# Mutating a minibinder against a SAD domain protein

An arginine on one of the target's helices sat between two binder loops, each offering it an aspartate. Beside it, binder strands paired with exposed edges of the target's sheet. That target was the threonyl/alanyl tRNA synthetase SAD domain-containing protein from Conchiformibius kuhniae, and the minibinder had 91 residues. All structures and binding outcomes here were computed, and none came from an assay.

Target: MGVKKQNGTIVHFLPEAIPMGIVTMRVDRQIRYRHSRLHSAGHLIGHVLETAGRLKAIKAHHWPDEAKVTFDNPDGISVTADAVQTWFDEAVARQLPRHVAYRGDVRLIGFGTDWAYPCGGTHVAHTGELAGVRIEAVSVRKGQLSVRYHD

Starting binder: GLLSRPGPDEFPALAVSAEEPSLEELFRFAREHYPDLAGPDDSPAEADARYRRAAERMARSIRENPGEPHLVAPPPRNEYDLMLPIEVEPQ

Here is the predicted structure of the unmutated complex.
């Protein structure tokens, strides 16, 4: 089954027709929670690195086999994966609650106060649920820094 | 009963294949199953306009996939969750 967002509509293609009418789609709870942890972890990585320097999170991927946050890095700042892991784990230990805000129709998600990023995914209730997320690698390329992670 | 209310991981969708639902059917589907498309401060007219826009978007999407069996739903607040693998509950 394929899925896409088309014309502001969620479309799931079926292998065979079923009678026209209302049906129930069920998302696997374990898969959904895994993606929630990856989404929230990406937001927290973005925040801890923006706090550490003149990095600005510009792009993120939250897929289980490709989870990373990319930053605009005009000053060429370099950080180690161990340093990022330390800052991340400190935030996990604080068990910061999820904060949801809206700017018009745009949903913003952060943890604690004073920061949030646009996101259309489900997130964990607090940062303590991100225990066990590992910072795999940090790469620095011309004007950008990327942090790869996994659950 | 609990069977009349979807669980937190269950989402209504409209199954479509050869026949196209009317705009009125799509409007009622959006209004009944996705009330959160309307904002808390919307007047009744503003809320109906949001459901109508969702219906028009679903109708356009259906027309762009002629003859293909598919499910449509307007995007909920957690729209990425509907992009995950799903199972379809039998009728």
């Amino acid at each position: 089954m394929g899925v896409k967002k088309q014309n502001g509509t969620i479309v799931h293609f079926l292998p065979e027709a079923i009678p026209m009418g209302i049906v129930t789609m069920r998302v696997d709870r374990q898969i959904r929670y895994r993606h929630s942890r990856l989404h929230s972890a990406g937001h927290l990585i973005g925040h801890v690195l923006e706090t550490a320097g003149r990095l600005k999170a510009i792009k993120a991927h939250h897929w289980p086999d490709e989870a990373k946050v990319t930053f605009d890095n005009p000053d060429g700042i370099s950080v180690t994966a161990d340093a990022v892991q330390t800052w991340f784990d400190e935030a996990v230990a604080r068990q910061l609650p999820r904060h949801v805000a809206y700017r018009g129709d745009v949903r913003l998600i952060g943890f604690g106060t004073d920061w949030a990023y646009p996101c259309g995914g489900t997130h964990v209730a607090h940062t303590g649920e991100l225990a066990g997320v590992r910072i795999e690698a940090v790469s620095v390329r011309k004007g950008q820094l990327s942090v790869r992670y996994h659950d | 009963g609990l069977l009349s209310r979807p669980g937190p991981d269950e989402f209504p969708a409209l199954a479509v294949s050869a026949e196209e639902p009317s705009l009125e059917e799509l409007f009622r589907f959006a209004r009944e199953h996705y009330p959160d498309l309307a904002g808390p401060d919307d007047s009744p007219a503003e809320a109906d306009a949001r459901y109508r826009r969702a219906a028009e978007r679903m109708a356009r999407s259906i027309r762009e996939n002629p003859g293909e069996p598919h499910l449509v739903a307007p995007p909920p607040r957690n729209e990425y969750d509907l992009m995950l693998p799903i199972e379809v509950e039998p009728q």

Each candidate was compared with the template, the best design so far. All mutations were in the binder.

## 1. P12A + Y80Q

This variant was predicted to bind about as well as the start, which remained the template. Gln80 gave up the tyrosine's contact with target His39 but kept the backbone hydrogen bond to Gly120, suggesting that the ring was dispensable. Strand position 12 stayed peripheral.

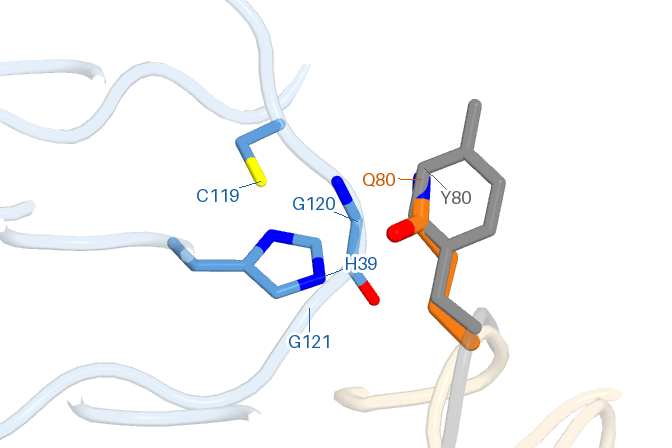
Y80Q near target His39, Gly120 and Gly121, with the old side chain gray, the new one orange and target residues blue. Only one of the repeated predictions is pictured each time, with dashes for its possible hydrogen bonds; the text counts only contacts that most of the models share.

## 2. P8Y + E10S + P75H

This variant was expected to gain affinity and became the template. Tyr8 lay along target Arg26, Val27 and Asp28, possibly helping by covering more surface, and its backbone bonded to Arg29 instead of Arg32. Ser10 largely withdrew from target Thr24 and Arg26, while His75 touched target Gly8 as proline had.

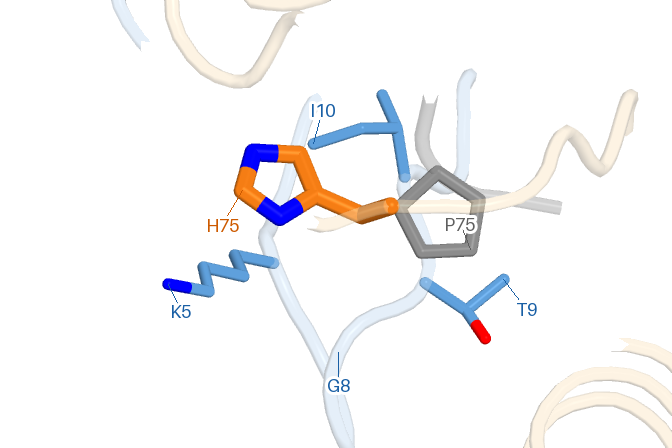
P75H beside target Lys5, Gly8, Thr9 and Ile10.

## 3. Y8R + R60A + Y80V

Predicted binding was reduced, and the template stayed. Arg8 lost the tyrosine's packing, Ala60 could not make the helix's hydrogen bond to target Asn7, and Val80 left target His39 and Gly121. Any of these losses could have mattered.

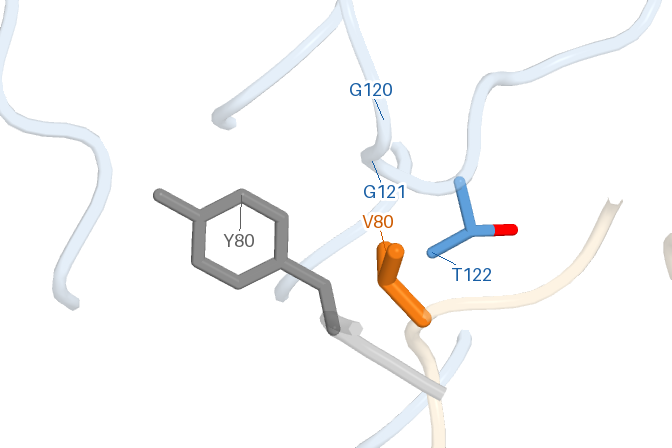
Y80V near target Gly120, Gly121 and Thr122, with the old binder overlaid on the new pose.

## 4. R5E + R50K

With these applied, modelled binding weakened, so neither was kept. Glu5, in the opening loop, gained a salt bridge to target Arg107, but helical Lys50 lost the arginine's bridge to target Asp105. Tyr8 also slipped off target Arg26 and Val27. The new charge pair apparently did not compensate.

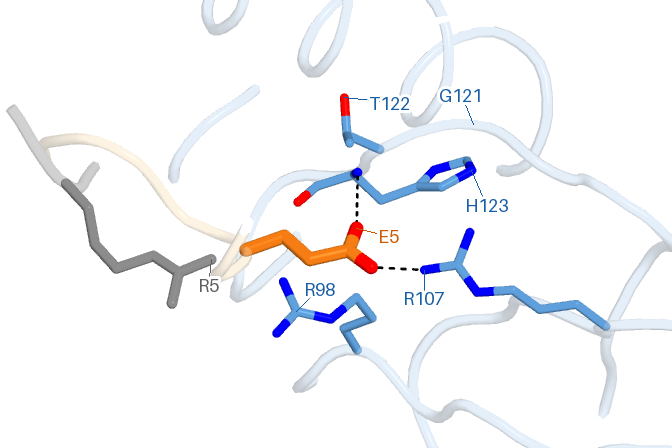
R5E near target Arg98, Arg107 and Thr122, with the old binder overlaid on the new pose.

## 5. F11W + P40E + Y80P

Relative to the template, this set seemed to favor complex formation in the model, and all three were carried forward. Trp11 retained the strand pairing and spread its larger ring over target Met25 as well as Val27 and Arg32.

Loop residue Pro40 had made no lasting contact, whereas Glu40 hydrogen-bonded to target His99 and the backbone of Val100. Unlike proline, glutamate has a backbone NH to donate. Pro80 still touched target Gly121. The gains at 11 and 40 were both plausible contributors, but neither was isolated.

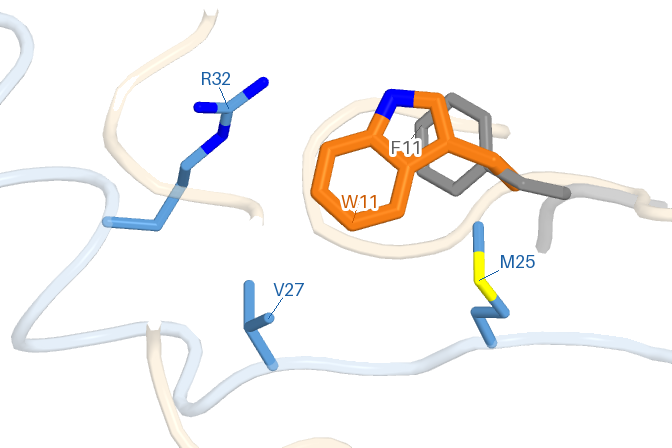
F11W against target Met25, Val27 and Arg32.

## 6. H70R + E79Y + P85A

This variant was predicted to bind far worse and was dropped. Strand residue Arg70 kept the contacts with target Val11 and Phe13, and Ala85 stayed marginal. Tyr79, in the long late loop, traded a salt bridge with target Arg32 for contact with Ile10, making the lost charge a likely suspect.

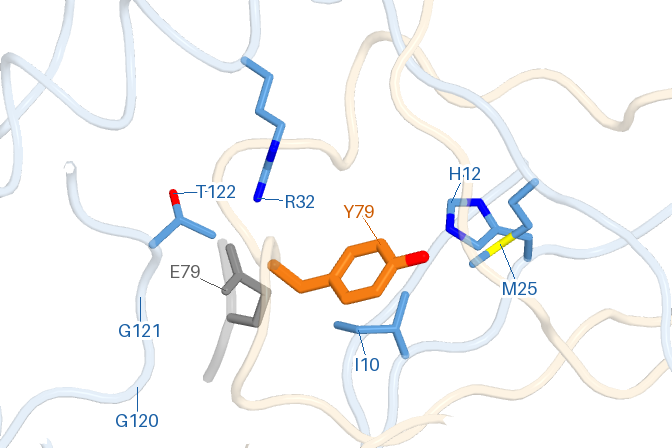
E79Y near target Ile10, Arg32 and Gly120.

## 7. L2Y + L14D + I86V

Expected affinity fell sharply, and the template stood. Strand residue Leu14 had rested against target Ile22, but Asp14 made no stable contact, consistent with a carboxylate being unsuited to a hydrophobic partner. Tyr2 moved from target Val124 to Arg26, while Val86 still touched target His12 and Met25. The binder also shifted, blurring the cause.

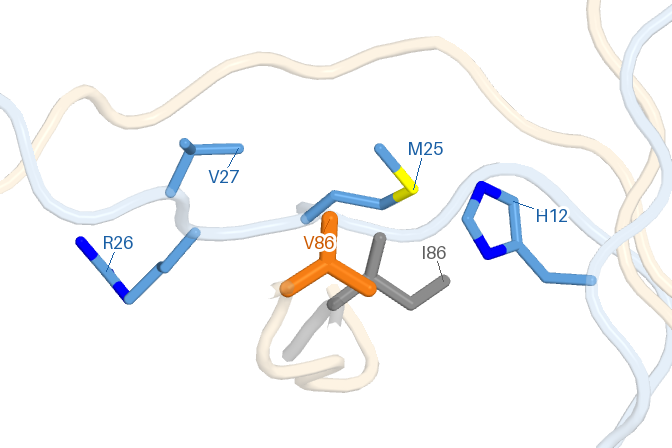
I86V near target His12, Met25, Arg26 and Val27.

## 8. Y8T + E79D + M83R

Predicted binding declined, so the set was discarded. Thr8 left target Arg32 and Tyr33 for Arg26, Val27 and Arg29, and Asp79 formed no salt bridge to target Arg32 in this pose. Met83 had covered target Val3 and Ile10, a greasy patch that Arg83 abandoned, probably because of its charge.

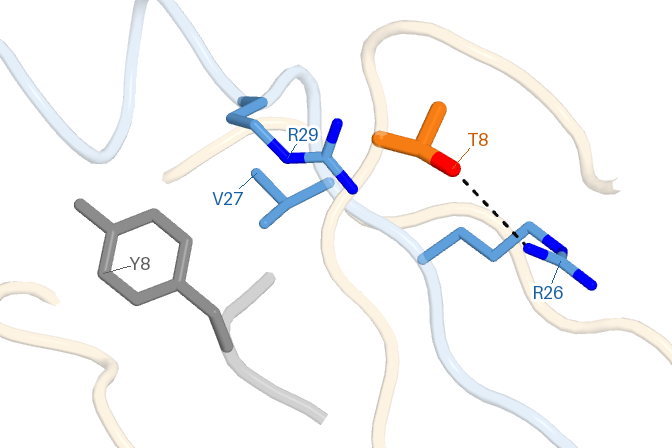
Y8T near target Arg26, Val27 and Arg29, with the old binder overlaid on the new pose.

## 9. L14I + E79Y + P80H

With these applied, computed binding was greatly reduced, and none was kept. Ile14 only grazed target Ile22, hinting that shape mattered along with hydrophobicity. Tyr79 again lacked the bridge to target Arg32, and His80 touched target Trp63 instead of Gly121.

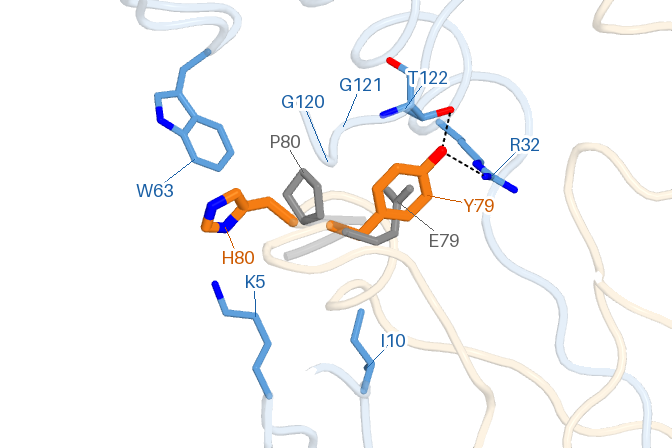
E79Y and P80H near target Arg32, Trp63 and Gly121.

## 10. P12A + A13N + E89R

This set seemed to disfavor complex formation in the model, leaving the template unchanged. Ala12 remained peripheral, and Asn13 preserved the contacts with target Val23 and Met25. Arg89 kept its strand pairing with target Thr24 but replaced a salt bridge to Arg26 with neighboring positive charges, a plausible penalty. The bridge from binder Glu79 also disappeared.

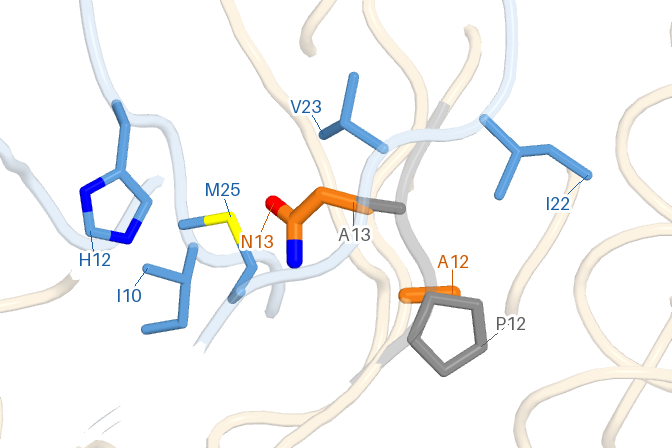
A13N and P12A near target Ile22, Val23 and Met25.

## 11. G39L + H70K + E79M

This variant was predicted to bind worse and was set aside. Loop residue Leu39 found no partner, and Lys70 kept the contacts with target Val11 and Phe13. Neutral Met79 could not form the salt bridge to target Arg32, which may have contributed, although the whole pose also moved.

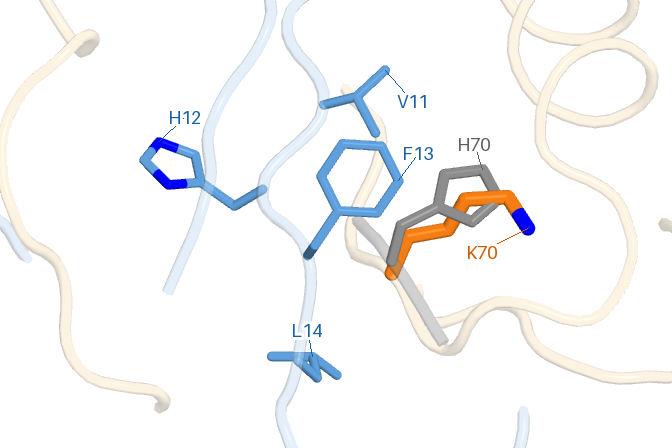
H70K beside target Val11 and Phe13, with the old binder overlaid on the new pose.

## 12. D41E + E87P

This variant was expected to lose a great deal of affinity, and the template held. Glu41 lost the aspartate's hydrogen bond to target His99. Strand residue Glu87 had paired with the backbone of target Arg26, but Pro87 did not, and the binder shifted. Proline's missing NH offered a likely explanation.

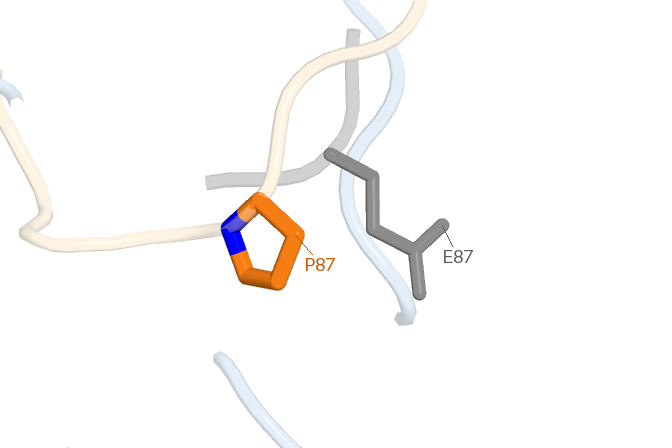
E87P, with the old binder overlaid on the new pose and no target residue close enough to draw.

## 13. R5Y + S61V + N65Q

Modelled binding was reduced, so these were dropped. Tyr5 removed a positive charge near target Arg98, helical Val61 gained contact with target Thr9, and Gln65 still engaged target Gln6 and Phe13. These local contacts did not explain the decline, though binder Arg57 did lose its bridge to target Asp105.

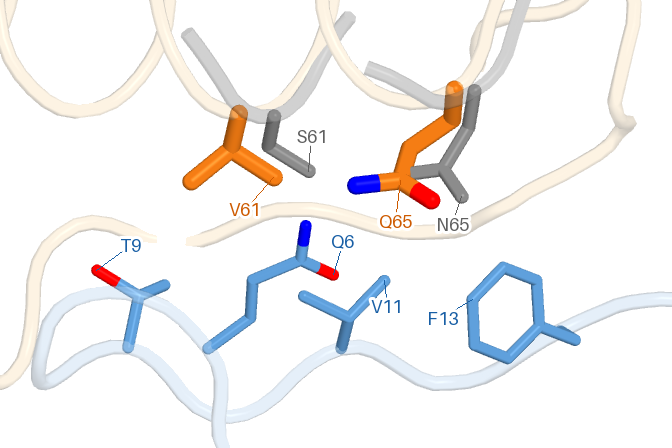
N65Q and S61V near target Gln6, Thr9 and Phe13.

## 14. R77M + L82K + L84K

With these applied, predicted binding was far weaker, and the template stayed. Position 77 was marginal before and after. In the same loop, Leu82 had nestled against target Ile10 and His12, and Leu84 against target Val27, Ile31 and His35. Both lysines lost that packing, probably because charged ends are costly to bury.

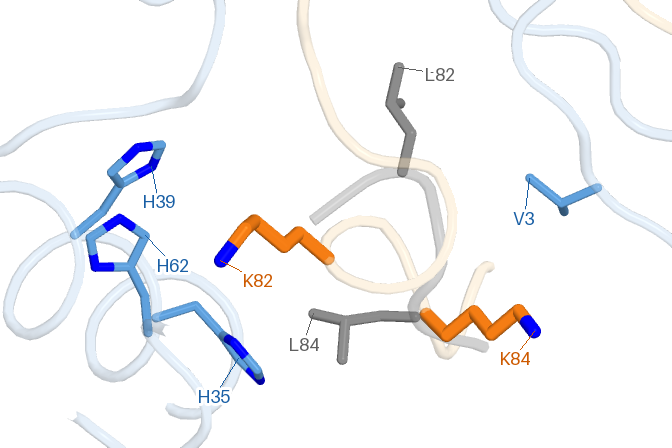
L82K and L84K near target Val3, His35, His39 and His62, with the old binder overlaid on the new pose.

## 15. Y8N + E79D

This pair seemed to favor complex formation in the model and became the template. Asn8 gave up the ring's packing but kept the backbone hydrogen bond to target Arg32. Asp79 retained the salt bridge to that arginine and added contact with target Gly120. Since E79D had also appeared in the unsuccessful candidate 8, any benefit from it apparently depended on its neighbors.

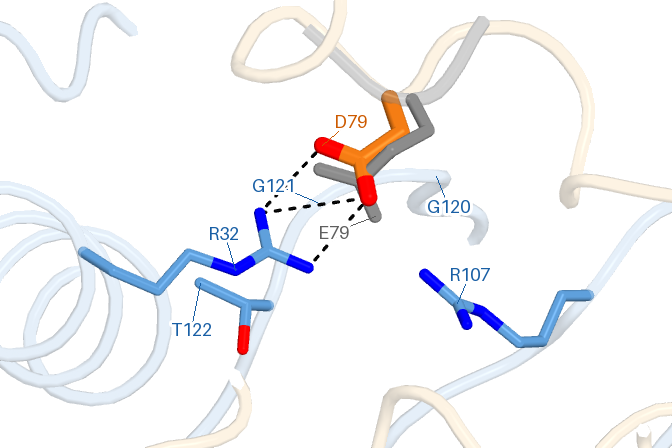
E79D near target Arg32, Gly120 and Thr122.

## The resulting design

Candidate 15 was the best overall, carrying P8N + E10S + F11W + P40E + P75H + E79D + Y80P. It was predicted to bind far better than the start, with a confidently modelled interface.

Final binder: GLLSRPGNDSWPALAVSAEEPSLEELFRFAREHYPDLAGEDDSPAEADARYRRAAERMARSIRENPGEPHLVAPHPRNDPDLMLPIEVEPQ

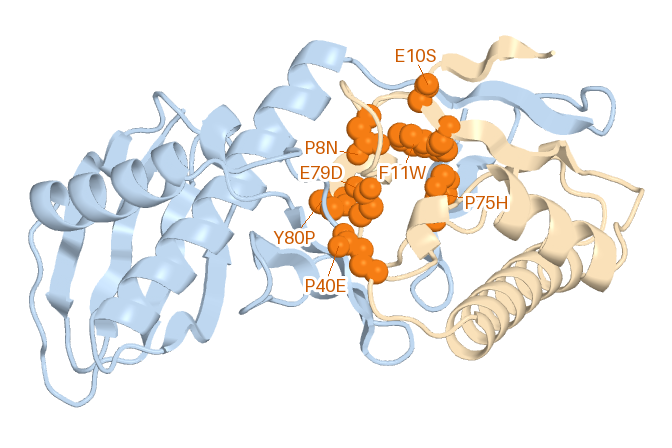
The final complex, with the target pale blue, the binder pale orange and mutated side chains as orange spheres.

## What the predictions favored

The predictions favored backbone pairing from binder positions 11, 13, 15, 69, 71, 87 and 89, with a large aromatic at 11 covering target Met25 and Val27. They also favored leucine at 14 against target Ile22, and hydrophobic side chains at 82, 83 and 84 against target Val3, Ile10, Val27 and Ile31.

Around that core, the preferred designs placed acids at 9, 79 and 81 near target Arg29 and Arg32, and at 89 near target Arg26. Acids at 40 and 41 met target His99, while arginines on the binder's second helix faced target Asp105. Positions 8 and 80 accepted quite different side chains.

Because mutations came in groups, individual effects remained inferences. The predictions argued against proline at 87, charge at 14 or 82 to 84, a positive residue at 89, and a neutral one at 79.